# Side-chain swaps in a minibinder against CorC

A methionine on one helix of the target lay where the binder's first and fourth helices converged, touching side chains from both. The target was the magnesium and cobalt efflux protein CorC from Succinivibrionaceae, and the binder was a 94-residue minibinder. All structures were computed, and every statement about binding is a prediction drawn from a modeled interface rather than a measurement.

Target sequence: MSSDSLKTKSAHFINRLLHGIKPNDKGELADMIKDASDRDIIDDDTESMLSGVFEISKRRLCDIMIPRSQMITIDSNSSIEDAVKIIAKHGHSRYPVICEDKDHIIGILLAKDLLPYAISSEKNKPTVDKLVHPLVIVPEFKRVDSMLKEFQENRFHMAVVVDEFGGVCGLVTIEDILEIIVGDIGDEYDDEEDTLTDDIIKSADDSYLIKGQTPIEAFNDFFKTTLPKVDVDTVAGMVIHALGHLPQKDESVSINGFNFKVLNATHRQVQLLQVRKENLTTYQEQD

Starting binder sequence: GDAERKARIRFLIAINVPNLKFFIKTFVTDDDDRKELLDIAQDILDAPNNDERRQGALKVLNVIYTSDKISPKTTKAIEHLAQKLMRLANKDDQ

Modelled complex:
Amino acid sequence: MSSDSLKTKSAHFINRLLHGIKPNDKGELADMIKDASDRDIIDDDTESMLSGVFEISKRRLCDIMIPRSQMITIDSNSSIEDAVKIIAKHGHSRYPVICEDKDHIIGILLAKDLLPYAISSEKNKPTVDKLVHPLVIVPEFKRVDSMLKEFQENRFHMAVVVDEFGGVCGLVTIEDILEIIVGDIGDEYDDEEDTLTDDIIKSADDSYLIKGQTPIEAFNDFFKTTLPKVDVDTVAGMVIHALGHLPQKDESVSINGFNFKVLNATHRQVQLLQVRKENLTTYQEQD
Amino acid sequence: GDAERKARIRFLIAINVPNLKFFIKTFVTDDDDRKELLDIAQDILDAPNNDERRQGALKVLNVIYTSDKISPKTTKAIEHLAQKLMRLANKDDQ
């Protein structure tokens, strides 16, 4: 009877999630999710992500912002060279640009916009105030979920947070909000020691997703085959060696009866591959 | 037993698709990418079988890897959920 009871509870819970959750039930729903995790109905990963989603609805910008005292700013009259020094030291992608003090923000400087001038020996370099993008200002008690809608609708990434008197309290980015929900979710699944066999995921009847870092030995064990290990240890290394260059997305190569298609690559490495067994029956039936 | 294990797996599939839709809706800021991903996520939710669920999850992956308008952190979150749905579908077929 536990299967039927679990299925009934699961169906009711799913209906509530699919049809939306009334705000006055958020605490009850959070407790139900915790109870489901404690009973092993849902896994810890699922519980963590759902709990992060509900946490957003309880928060306001003042609860999650980078506070004024921790803001790294650039003076509007700064030279390109001085701004580059600040960017090199702190490594942020965007900086508030101030006039005199942090209450007087004139705009946002994107670090990437300095690169042409930092390399150039041109004499007529602008001051920082000529490179700013429009500032977005929001009140400190604005709800986080409302802020997300504004980021999405207006396609901006940073807002300056102010109090009721117009004083700057801090700043917020869309990435800061995502960090609260998920934390370091990708890092846990990058551990090859924990999930080696889970790194080969069937994606269709005759295809699989594999990480580029998959050892050739693990591939051979899974597919019962003997891919070569000449001077390479990973499937990504083998694919790069066969192609003769670091491939881009959608490049493919056939090796020992398998087709390897690059699904994701960076400028340094192949991260994800789609693998298909080449079907001998298909070749025989095709002219 | 086996029936209880499969019921749990199907429950996990059913709650992780709405979770995927939340992340797409909230953190994919480009209107065209968001609309396309939400349509695919709805197809996964409505899928009659695990083959169509896996096909839908693969389509999600292709969109996030093709787009230059989705942040790396958002891409990782959506990638994680799409791969989880594939793993769950594979376990359900066993």

That methionine, Met49, belonged to a hydrophobic target surface that included Val53, Leu178 and Ile181. The binder's third and fourth helices also reached the target's strands around Ile201 and Leu209. Each variant was made from, and compared with, the working design, meaning the best design up to that point.

## The strands and a neighboring loop

Thr66Asp, in binder helix 3, was expected to help. Threonine had only grazed target Lys249, whereas aspartate formed a salt bridge with it. The new charge pair probably outweighed both the nearby like charge of target Asp250 and a lost contact between binder Phe11 and target Phe13. Asp66 entered the working design.

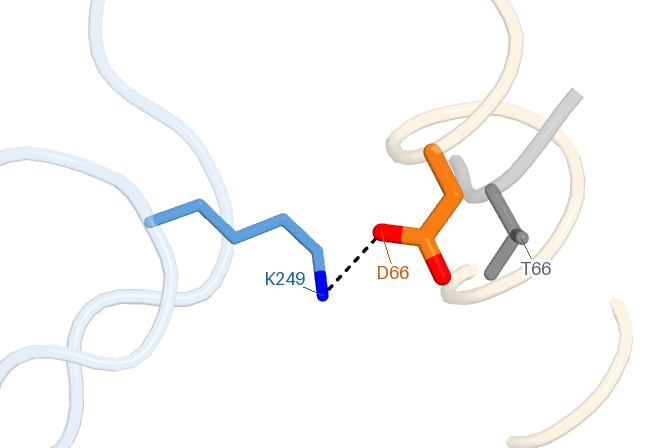
Thr66Asp is shown beside target Lys249, with the old side chain in gray, the new one in orange and the target residue in blue. Here and below, any dashes link polar atoms that lie close in one sampled model; only those that persist from model to model count as bonds in the text.

In helix 4, Met86Ile was expected to hurt. Methionine had stretched across target Ile201, Ser203 and Leu209, but isoleucine reached only Ile201. Binder Leu58 picked up Ser203 and Leu209, apparently without making up the difference. The shorter, branched side chain seemed a poorer fit to these strands, and Met86 stayed.

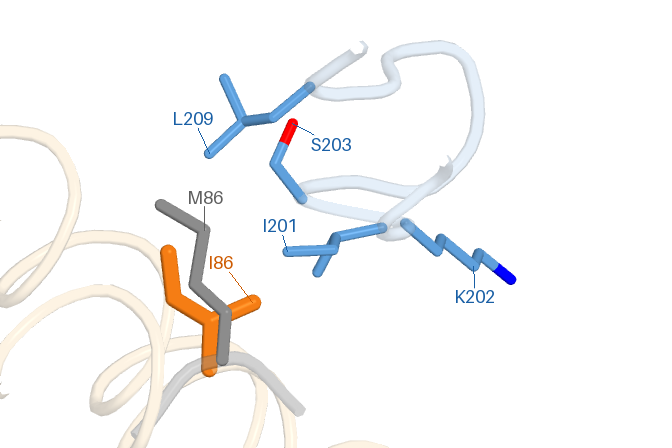
Met86Ile is shown with target Ile201, Lys202, Ser203 and Leu209.

## The target's helices

Thr74Val, also in helix 4, left predicted binding about the same. Replacing the hydroxyl with a methyl group turned a glancing contact with target Leu178 into steady packing. That contact evidently added little, and the swap was not kept.

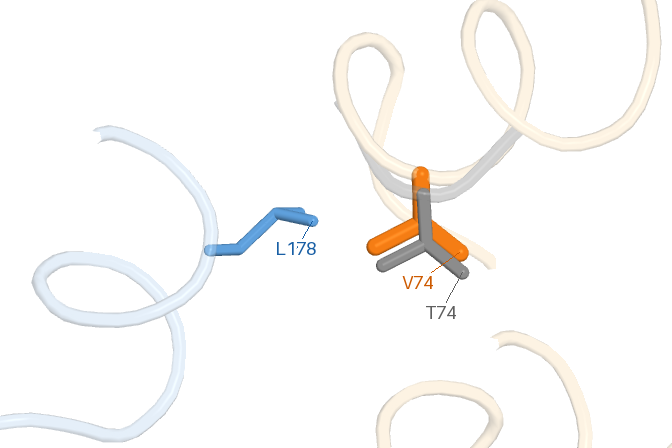
Thr74Val is shown next to target Leu178.

The helix 1 swap Pro18Leu was expected to help, and it was carried forward. Direct contacts did not explain the result: proline had rested against the target's own Leu18, while the new leucine had no consistent partner in this model. Nearby, binder Arg8 gained packing and a backbone hydrogen bond with target Ile41, and binder Phe11 reached target Leu17. Proline lacks the amide hydrogen used in helical hydrogen bonds, so its removal may have let the helix sit better.

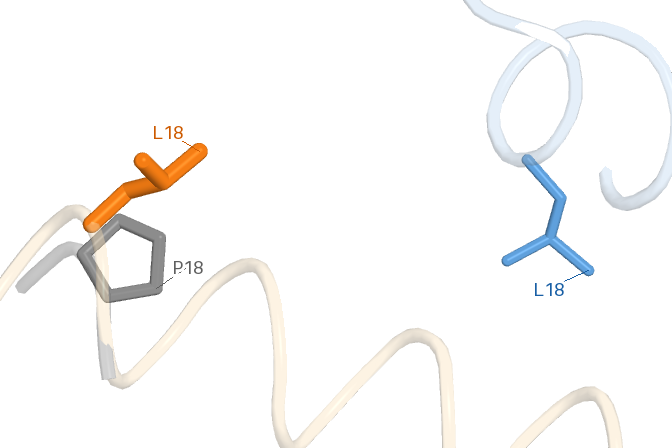
Binder swap Pro18Leu is shown with the target's Leu18.

## The Asp205 edge and the hydrophobic surface

With Gln55Arg in helix 3, the change was expected to help. Glutamine had made no lasting contact, while arginine lay against target Ala204 and formed a salt bridge with Asp205. Elsewhere, binder His80 gained target Tyr189, and the hydrogen bonds from binder Arg8 to target Ile41 and from binder Lys84 to target Thr46 disappeared. A long, positive side chain plausibly suited this acidic edge, and Arg55 was retained.

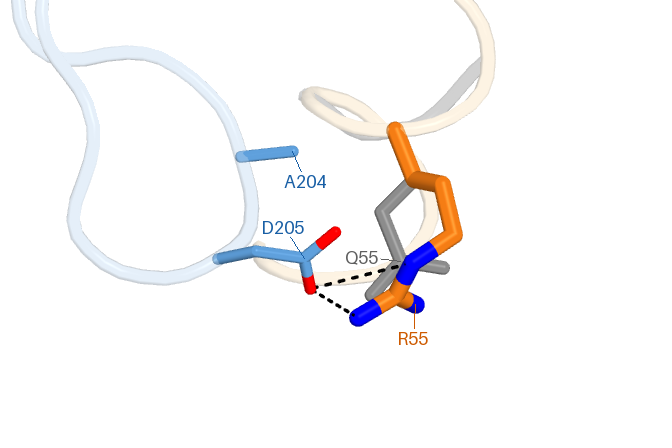
Gln55Arg is shown with target Ala204 and Asp205.

Asn19Leu and Thr26Tyr, made together in helix 1, were expected to help. Leucine kept asparagine's contact with target Leu50 and added Met49, while tyrosine kept threonine's contact with target Leu148 and added Lys149. The hydrogen bonds from binder Arg8 and Lys84 returned, although binder Phe23 lost target Met49 and binder Lys25 lost a backbone hydrogen bond to target Gln152. Fuller coverage of nonpolar surface was a likely cause, but neither swap could be credited alone. Both joined the working design.

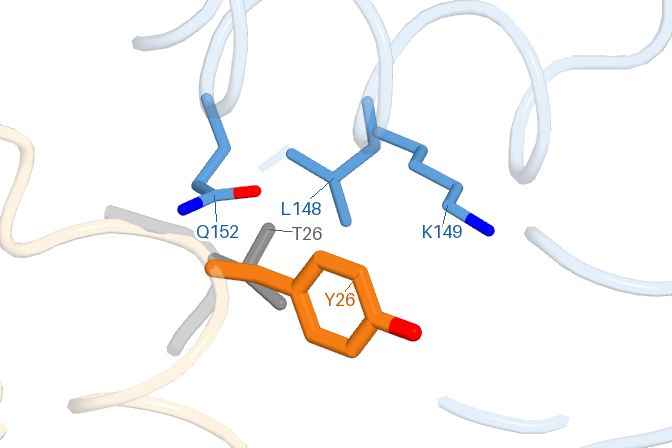
Thr26Tyr is shown with target Leu148, Lys149 and Gln152.

Arg55Lys was expected to make little difference. Lysine still leaned on target Ala204 but lacked the salt bridge to Asp205. The earlier benefit at this position may therefore have come from packing or general positive charge more than from that particular bridge. Arginine remained.

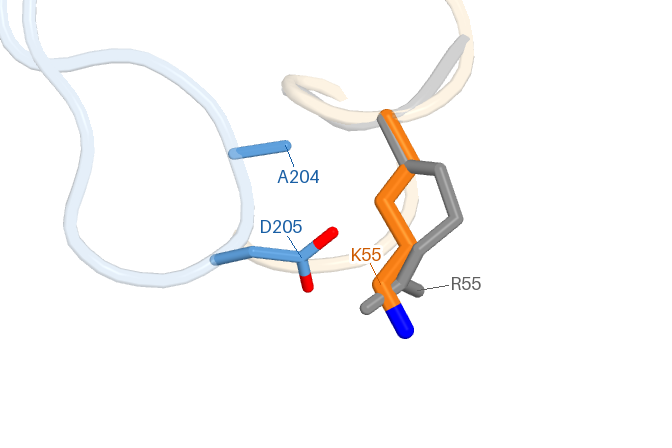
Arg55Lys is shown with target Ala204 and Asp205.

For Tyr26Phe, the prediction was essentially unchanged. Phenylalanine preserved the contacts with target Leu148 and Lys149 and also touched Gln152. The tyrosine hydroxyl thus appeared dispensable, although the working design kept Tyr26.

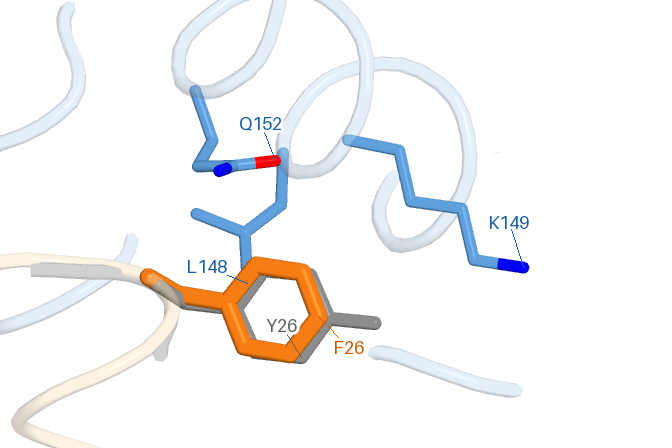
Tyr26Phe is shown with target Leu148, Lys149 and Gln152.

## The strands and the target's N-terminal region

The combination of Arg55Asn and Met86Val was expected to hurt. Asparagine only brushed target Ala204 and Asp205, giving up arginine's packing and salt bridge. Valine held target Ile201 but lost Ser203 and Leu209, and binder Asn62 lost its hydrogen bond to target Lys249. The shortened reach at position 86 echoed Met86Ile, though the cost could not be divided between the swaps. Neither was adopted.

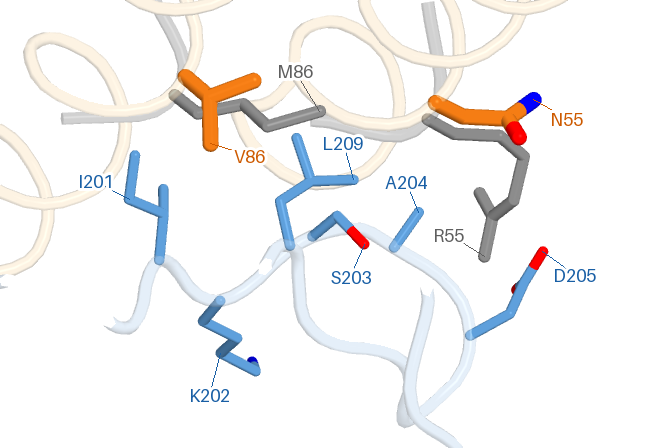
Met86Val and Arg55Asn are shown with target Ile201, Lys202, Ser203, Ala204, Asp205 and Leu209.

Pairing Phe11His in helix 1 with Arg34Ala in helix 2 was expected neither to help nor to hurt. Histidine traded phenylalanine's contacts with target Ser10, Ile14 and Ile41 for Lys7, and alanine gave up a marginal contact with target Gln152. Other helix 1 contacts shifted: binder Lys25 and Tyr26 gained hydrogen bonds to the backbone of target Leu18 and Leu17, respectively, while the losses included binder Arg8's bond to target Ile41 and binder Ile15's contact with target Leu50. These changes may have offset one another, and the pair was set aside.

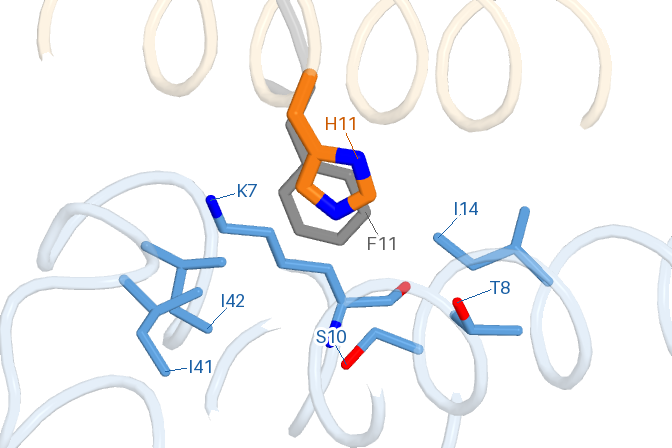
Phe11His is shown with target Lys7, Thr8, Ser10, Ile14, Ile41 and Ile42.

Near the end of helix 4, Asn90Asp was expected to hurt. Both side chains touched target Lys202, but only asparagine hydrogen-bonded to its backbone. Aspartate lacks the amide donor, which probably accounted for the lost bond. Binder Asn62 and Tyr65 also lost their contacts with target Lys249, so the cost may have extended beyond this position, despite binder Asp66 no longer lying close to target Asp250. Asn90 was preserved.

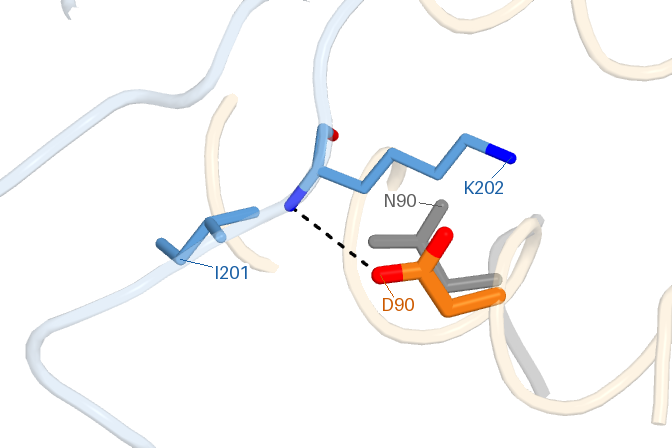
Asn90Asp is shown with target Ile201 and Lys202.

Leu61Met, in helix 3, had no appreciable predicted effect. Methionine settled against target Leu209, which leucine had scarcely reached. Binder Met86 already covered that residue, perhaps leaving little to gain, and Leu61 stayed in place.

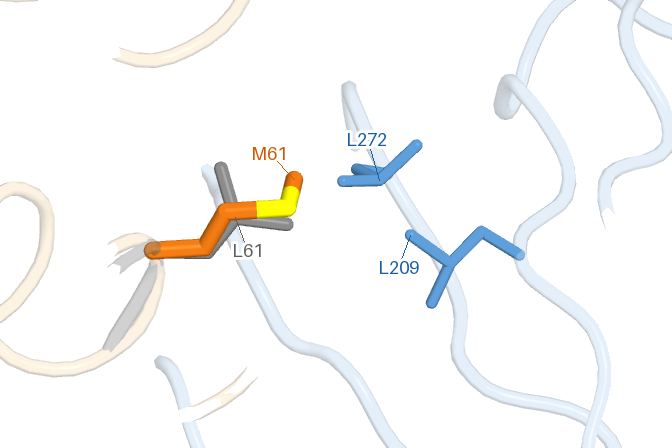
Leu61Met is shown with target Leu209 and Leu272.

## Around Met49, the Ile42 loop and the adjoining helices

The helix 4 variant His80Tyr was predicted to bind about as well as the working design. Tyrosine reproduced histidine's hydrogen bond to target Asp45 and its packing against Asp45, Met49 and Ile185. Binder Phe23 regained target Met49, while binder Arg8 lost its bond to target Ile41. Either polar ring seemed able to fill this role, and His80 was kept.

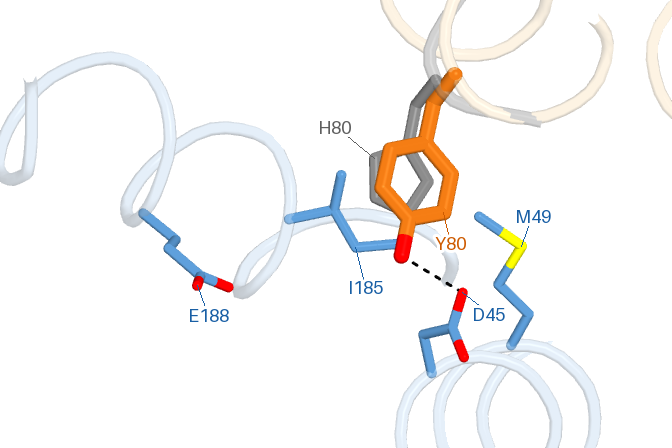
His80Tyr is shown with target Asp45, Met49, Ile185 and Glu188.

Little change was expected from Leu12Met in helix 1. Methionine maintained the contact with target Ile42 and extended to Asp43. Meanwhile, binder Leu18 parted from target Leu18, and binder Lys73 from target Leu178. The extra reach brought no apparent net benefit, so Leu12 remained.

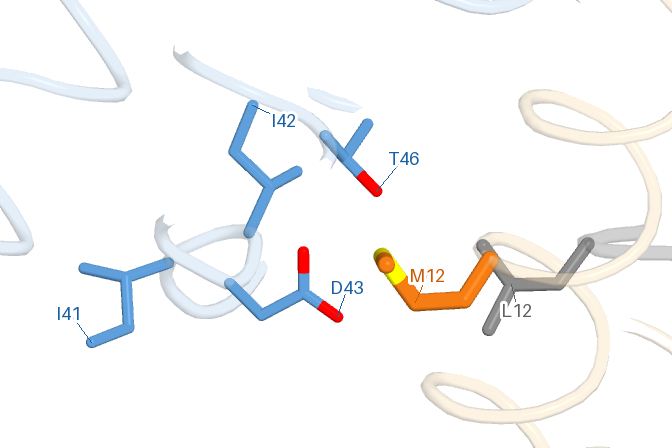
Leu12Met is shown with target Ile41, Ile42, Asp43 and Thr46.

Together, Phe11Leu and Leu18Ala were expected to be roughly neutral. Leucine at binder position 11 held target Ser10 and Ile14 but lost Ile41. Alanine at position 18 retained target Leu17 while losing Ile14 and Leu18. This tolerance of smaller side chains supported the inference that removing proline had mattered more than adding leucine's bulk. The swaps were not carried forward.

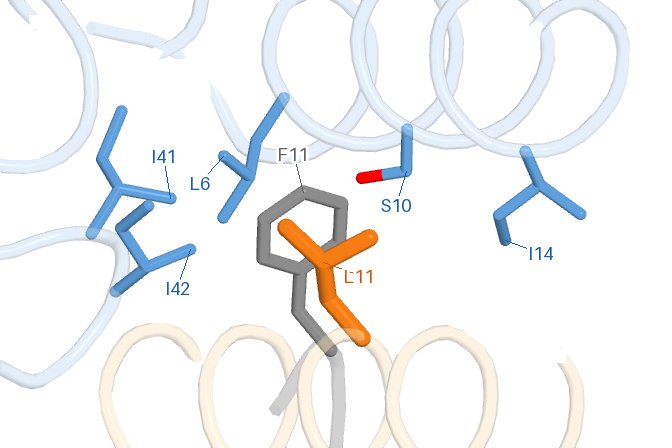
Phe11Leu is shown with target Leu6, Ser10, Ile14, Ile41 and Ile42.

Lys21Met with Phe23Ile, both in helix 1, left expected binding about level. Lysine had made only slight contact with target Leu18, and methionine found no regular partner. Isoleucine kept phenylalanine's contacts with target Leu178 and Ile181 but missed Val182, and binder Tyr26 lost target Lys149. A smaller hydrophobic residue seemed adequate at position 23, at least in this pairing. The working design was unchanged.

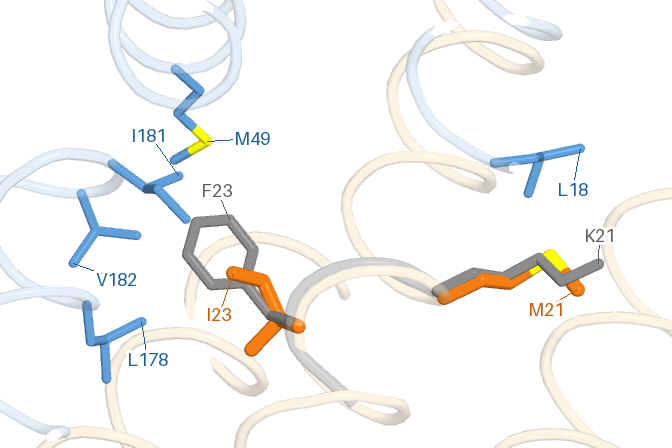
Phe23Ile and Lys21Met are shown with target Leu18, Met49, Leu178, Ile181 and Val182.

## The whole interface

The best design overall carried Pro18Leu, Asn19Leu, Thr26Tyr, Gln55Arg and Thr66Asp. It was predicted to bind far better than the starting design, and its interface was modeled with confidence.

Final binder sequence: GDAERKARIRFLIAINVLLLKFFIKYFVTDDDDRKELLDIAQDILDAPNNDERRRGALKVLNVIYDSDKISPKTTKAIEHLAQKLMRLANKDDQ

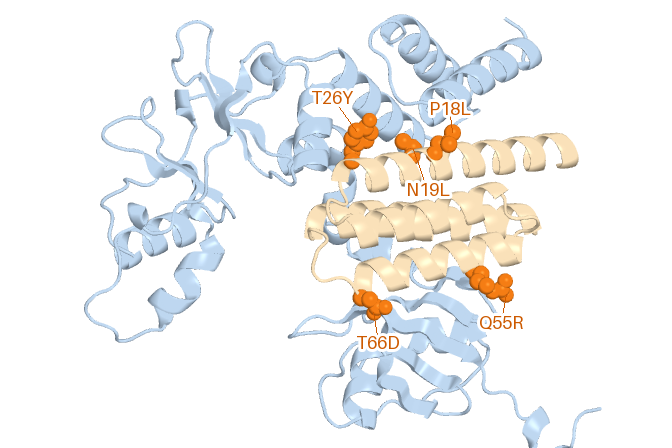
The whole final complex is shown with the target in pale blue, the binder in pale orange and the side chains that differ from the start as orange spheres.

Against CorC's helices, the predictions favored a hydrophobic face on binder helix 1, with no proline at position 18. Binder Leu19, Phe22, Phe23, Tyr26 and Phe27 covered the target surface from Met49 and Val53 to Leu148, Leu178 and Ile181. Leu19 and Tyr26 were favored as a pair, and phenylalanine served equally at position 26. Binder positions 11, 18 and 23 accepted smaller side chains in paired swaps, and position 80 accepted either histidine or tyrosine opposite target Asp45.

Along the strands and their loops, the predictions favored a long, flexible methionine at binder position 86 and an amide at position 90 that could bond to the backbone of target Lys202. They also favored complementary charges: aspartate at position 66 facing target Lys249, and arginine or lysine at position 55 near target Ala204 and Asp205. They disfavored short, branched residues at position 86 and aspartate at position 90, and gave no reward for the added contacts at positions 12, 61 and 74.